User: The target is competence protein ComFB from Alteromonadales.

Target sequence: MTWDDDIHNVYEKLVVEYVEGLEMEKTHDHDFIADMCCVVLNKLPSRYIRHDVDMQFYLTDSEREEMQERVAHAVNAALVKLQNKNSREE

Starting binder: NKERENLLKQLIFVQILRNGNKRRMDNYKERYERRIQEVKEDEDLSEEEKKEKMAQHERFYNRNKERLEEFIDAFKDMIEELEEELEALQ

In silico complex, binder last:
Amino acid sequence: MTWDDDIHNVYEKLVVEYVEGLEMEKTHDHDFIADMCCVVLNKLPSRYIRHDVDMQFYLTDSEREEMQERVAHAVNAALVKLQNKNSREE
Amino acid sequence: NKERENLLKQLIFVQILRNGNKRRMDNYKERYERRIQEVKEDEDLSEEEKKEKMAQHERFYNRNKERLEEFIDAFKDMIEELEEELEALQ
């Protein structure tokens, strides 16, 4: 089971970091956040690395910024849709 | 009580989203202006190369500005709706 801890999609880390920066756990439950993250990740391209060790050697600062902006766009687009739907269904 | 508390939580969160995208817009504008100035001051570039690089920076900035304006407008509309609902409860 430990080998699967070494393989990560870079976007998973970036999405989690962005969502944590919004402090969503204070306003949304865990299931909502997890479902949103899955929707977001399924709309992002895949970029796999071994754990954090390889990231600095494989991404330029420009590539990292581009990926962070793809994440910000995808999360905000999802929240535009989900915040309206969540309000209506409650 | 609970209805009002839920609306307040939603309002605070959507304000965080709008404000975050306003900060992203300010950051893009500052970066764009810096990059344009760097191109103008680069003595190794021909006039044609400067024109091409500045046009490239402008297209990137305008595309991102449009995206951010759409998010800001969407969250602004949600804030207005939530504020109206809160007033109706008072």

Expert: Every structure and effect described here comes from a computed prediction of the interface, not from measurement.

User: The first round puts arginine in place of the binder's Leu68, on helix 2, which has no steady target contact. What happens?

Expert: Predicted affinity falls sharply, and no reliable pose emerges. Contacts don't explain it, though leucine may support the binder's own fold.

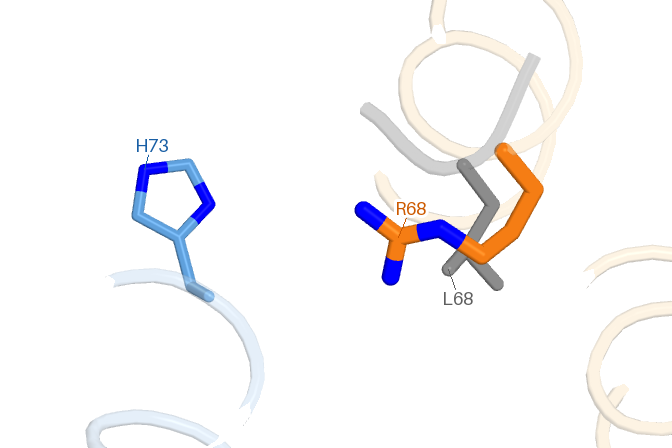
Arginine in place of Leu68 near target His73, with the old side chain gray, the new one orange and target residues blue. In every panel, a dashed line is a polar contact in that particular model; the text follows the consensus of the predictions, so the two can differ.

User: What about tyrosine in place of Phe75, on helix 2, which rests against target Val80?

Expert: It badly underperforms in silico, leaving the pose uncertain. This greasy patch probably has trouble accommodating the added hydroxyl.

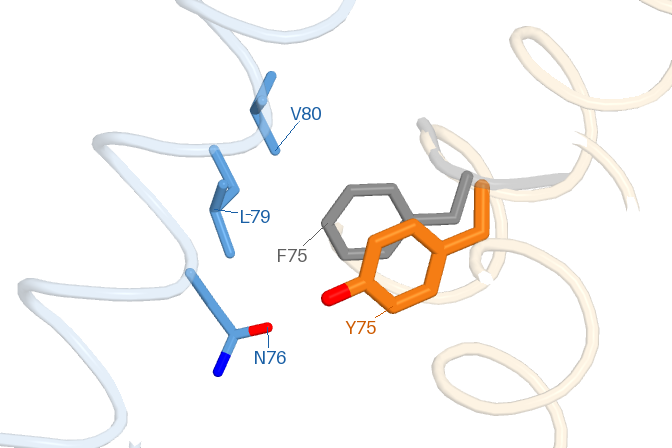
Tyrosine in place of Phe75, with target Asn76, Leu79 and Val80.

User: Arg24, on helix 1, forms a salt bridge with target Glu69 and touches Ala72. What does glutamine do there?

Expert: Predicted affinity rises, making this the parent sequence. The pose shifts, and Gln24 lies against target Tyr18, hydrogen bonding to its backbone. Binder Asn21 and Gln10 gain hydrogen bonds to target Tyr18 and Gln83, respectively, while some hydrophobic contacts rearrange. The shorter, neutral side chain seems to allow a better seating.

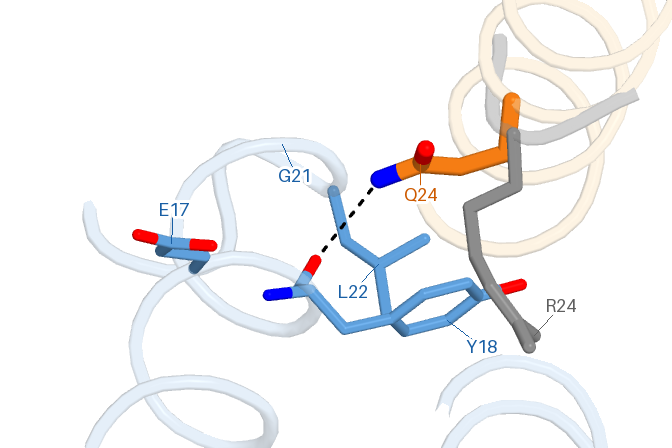
Glutamine in place of Arg24, with target Tyr18, Gly21 and Leu22.

User: Back at Phe75, beside target Val80, how does tryptophan fare?

Expert: It falls far below the parent in silico, with no dependable pose. Both replacements add bulk and a polar group, suggesting a snug, nonpolar site.

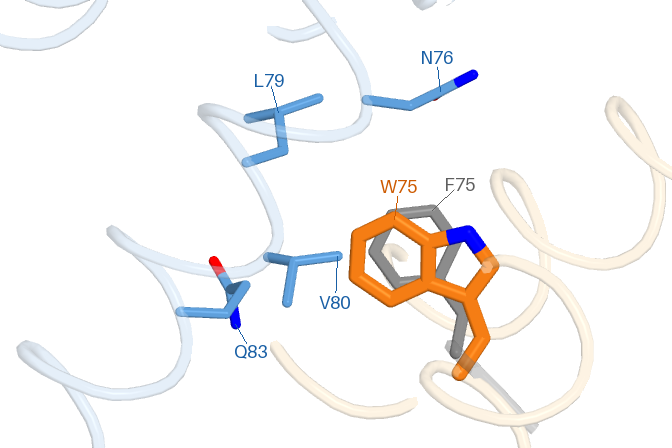
Tryptophan in place of Phe75, with target Leu79, Val80 and Gln83.

User: Next come threonine in place of Asn21 and leucine in place of Arg63. Asn21, on helix 1, hydrogen bonds to target Tyr18 and Asn76; Arg63, on helix 2, pairs with target Glu69.

Expert: Predicted affinity drops steeply, and the placement becomes uncertain. Threonine may be too short to bridge both partners, but this round cannot separate the replacements.

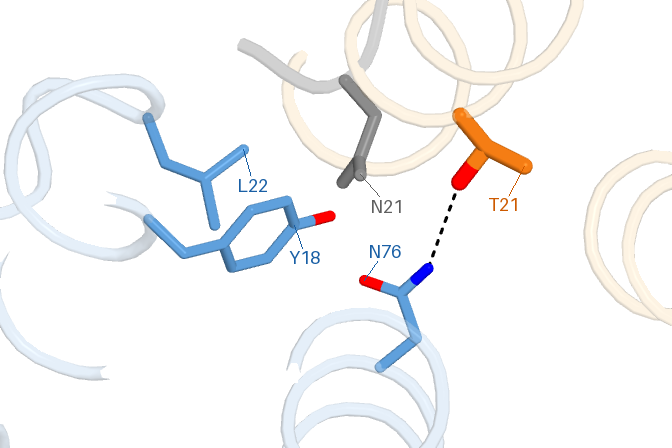
Threonine in place of Asn21, with target Tyr18, Leu22 and Asn76.

User: And isoleucine in place of Val14, which touches target Gln83 from helix 1?

Expert: This small change underperforms heavily in silico and yields no convincing complex. There may be little room for a larger side chain.

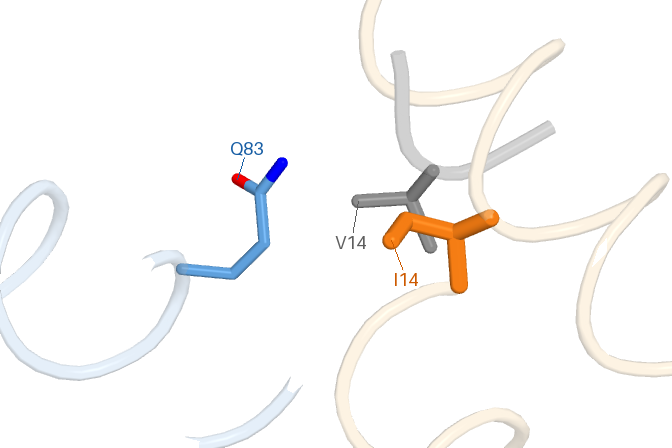
Isoleucine in place of Val14, with target Gln83.

User: Arg67, on helix 2, makes a salt bridge with target Glu69. What about isoleucine there?

Expert: It outperforms the parent in silico and is carried forward. Ile67 nestles against target Glu69 and His73. A compact side chain plausibly fits their carbon surfaces better, while binder Arg63 still supplies a countercharge.

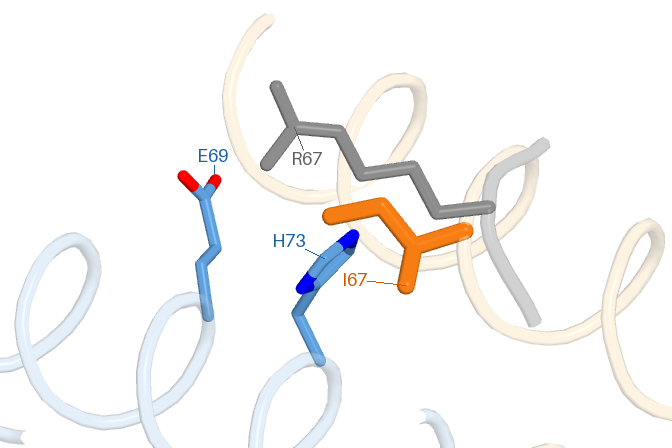
Isoleucine in place of Arg67, with target Glu69 and His73.

User: Now glutamine in place of Val14, next to target Gln83, comes with histidine in place of Arg23. That helix 1 arginine pairs with target Glu23 and hydrogen bonds to the Gly21 backbone.

Expert: Predicted affinity falls a long way, and the pose moves. Gln14 hydrogen bonds to target Gln83, but binder Gln10 loses that bond, and His23 has no lasting contact. Losing arginine's reach and charge may matter, though either replacement could be responsible.

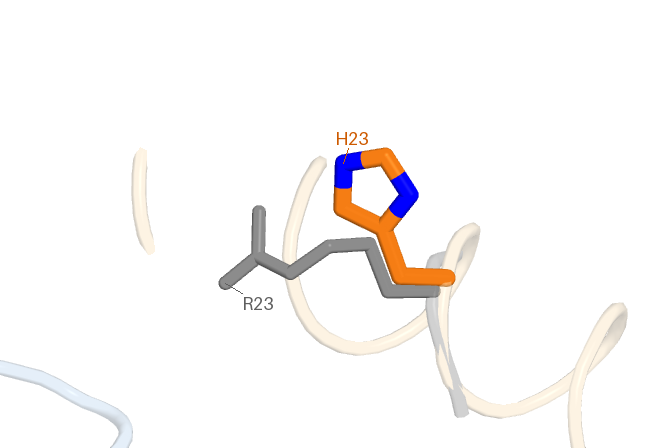
Histidine in place of Arg23, with no target residue near enough to draw.

User: What about histidine in place of Arg63, the partner of target Glu69?

Expert: Predicted affinity holds steady, and the parent stays. His63 only grazes Glu69, so that salt bridge appears dispensable.

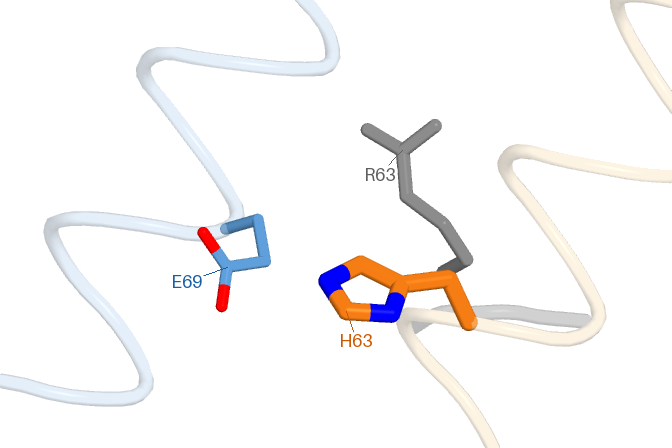
Histidine in place of Arg63, with target Glu69.

User: And histidine in place of Asn21, which links target Tyr18 and Asn76?

Expert: The variant does far worse in silico, without a trustworthy pose. Histidine can hydrogen bond, but its ring probably cannot reproduce the amide's geometry.

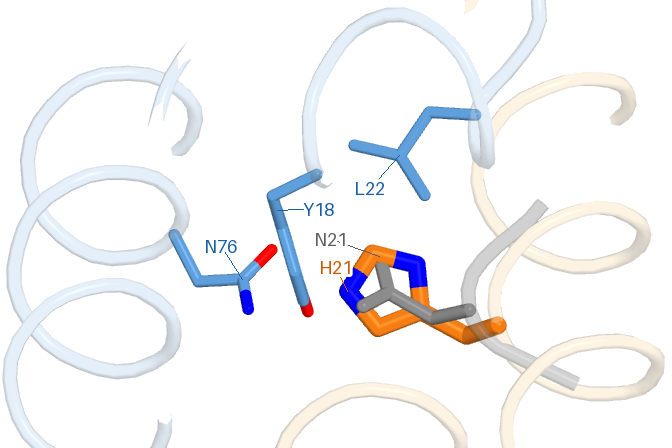
Histidine in place of Asn21, with target Tyr18, Leu22 and Asn76.

User: Ile12, on helix 1, just brushes target Thr27. Does threonine change anything?

Expert: Predicted affinity is essentially level, so the parent is retained. Thr12 settles against target Thr27, but this contact seems peripheral.

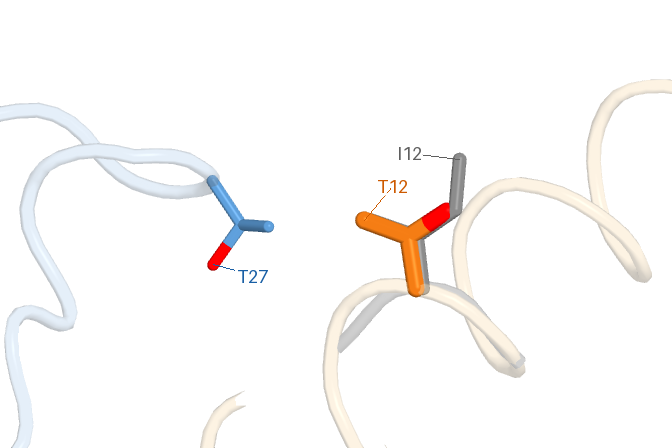
Threonine in place of Ile12, with target Thr27.

User: This round has asparagine in place of Arg35 and isoleucine in place of Leu82. Arg35, on helix 1, pairs with target Glu65 near the like-charged Arg64; binder Leu82, on helix 2, skims target Gln83.

Expert: Together they underperform by a wide margin in silico. Neither new residue keeps a target contact, and binder Phe13 loses target Met24 and Leu82. The missing salt bridge or disturbed helix packing could each contribute.

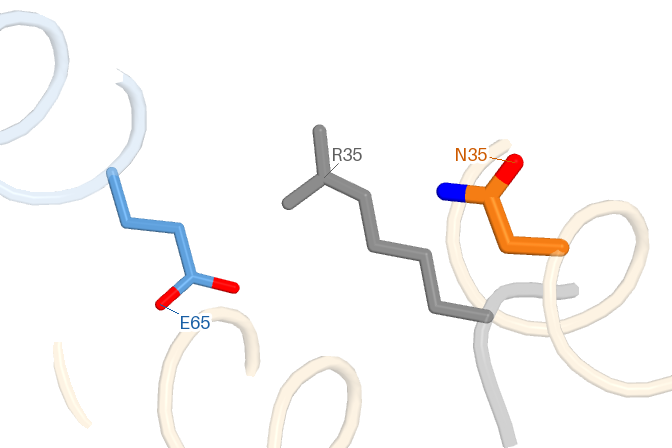
Asparagine in place of Arg35, with target Glu65.

User: What about arginine in place of Gln10 with glutamine in place of Phe13, both on helix 1? Gln10 hydrogen bonds to target Gln83 and Glu90 and touches Asn86; Phe13 lies against target Met24, His28 and Leu82.

Expert: Predicted affinity rises, and both enter the parent sequence. Arg10 scarcely reaches target Gln83 and Lys85. Gln13 hydrogen bonds to the backbone of target Thr27 and touches His28, while binder Leu17 gains target Met24 and His28. Removing the ring may let leucine settle in, but neither replacement is tested alone.

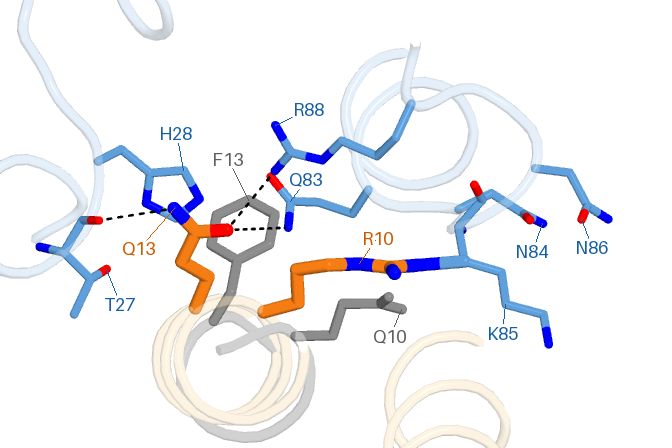
Arginine in place of Gln10 and glutamine in place of Phe13, with target Thr27, His28, Gln83 and Lys85.

User: And valine in place of Ile16, which leans on target Thr27 from helix 1?

Expert: It ties in silico and is not kept. Val16 touches target Met24 and Thr27, so either branched side chain seems adequate.

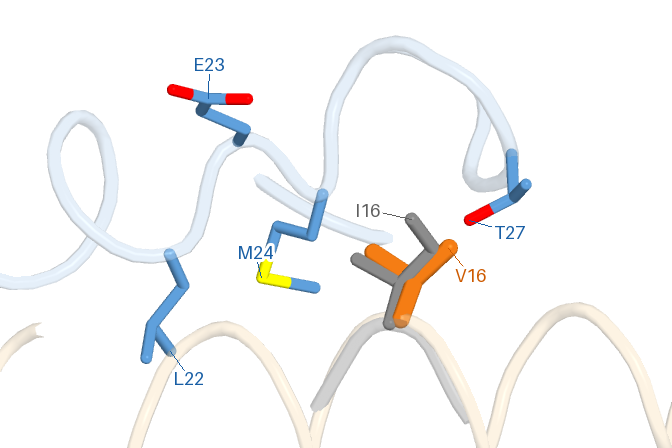
Valine in place of Ile16, with target Met24 and Thr27.

User: How does arginine do in place of Asn21, between target Tyr18 and Asn76?

Expert: Predicted affinity plunges, and no clear pose remains. A long, charged side chain likely overshoots partners that asparagine fits.

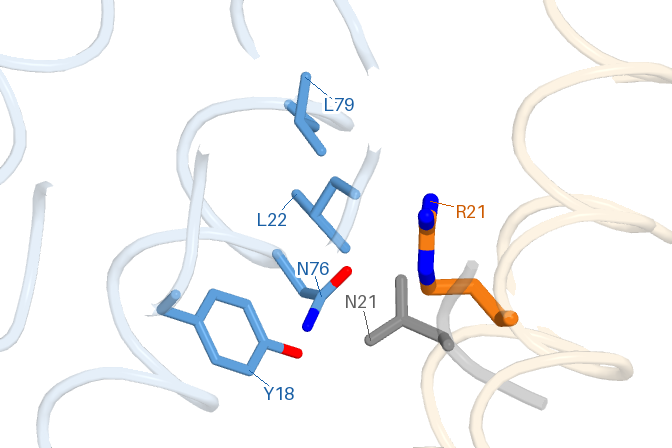
Arginine in place of Asn21, with target Tyr18, Asn76 and Leu79.

User: What about arginine in place of Asn6, on helix 1, which has no regular target contact?

Expert: Predicted affinity hardly moves, leaving the parent unchanged. Arg6 forms a salt bridge with target Glu90, but a pairing at the chain's presumably mobile end may be worth little.

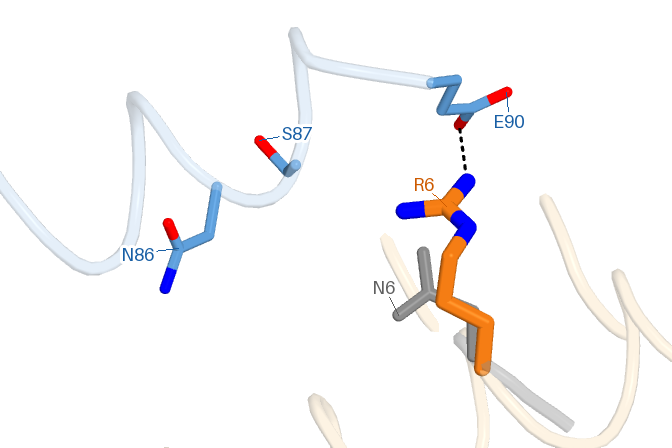
Arginine in place of Asn6, with target Asn86, Ser87 and Glu90.

User: Which design comes out best, and what does this target want?

Expert: The best carries Arg10, Gln13, Gln24 and Ile67. It far outperforms the start in silico, with a confidently predicted interface.

Final binder: NKERENLLKRLIQVQILRNGNKRQMDNYKERYERRIQEVKEDEDLSEEEKKEKMAQHERFYNRNKEILEEFIDAFKDMIEELEEELEALQ

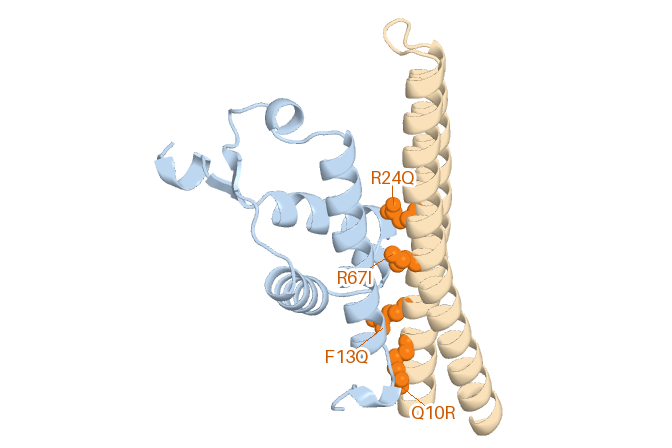
The final complex, with the target pale blue, the binder pale orange and changed side chains as orange spheres.

The predictions favor a nonpolar center, with binder Leu17, Phe71, Phe75 and Met78 covering the target surface around Met24, Leu79 and Val80, although only Phe75 was varied. Beside it they favor neutral amides: Asn21 bridging target Tyr18 and Asn76, Gln24 against target Tyr18, and Gln13, introduced alongside Arg10, at target Thr27. Compact Ile67 is preferred to arginine by target Glu69.

Binder Arg23 and Arg35, facing target Glu23 and Glu65, look worth keeping, though each was only changed in a pair. Positions 6, 12, 16 and 63 show some tolerance. The predictions argue against replacing Asn21, enlarging Val14 or Phe75, putting arginine at 68, or assuming that another salt bridge means tighter binding.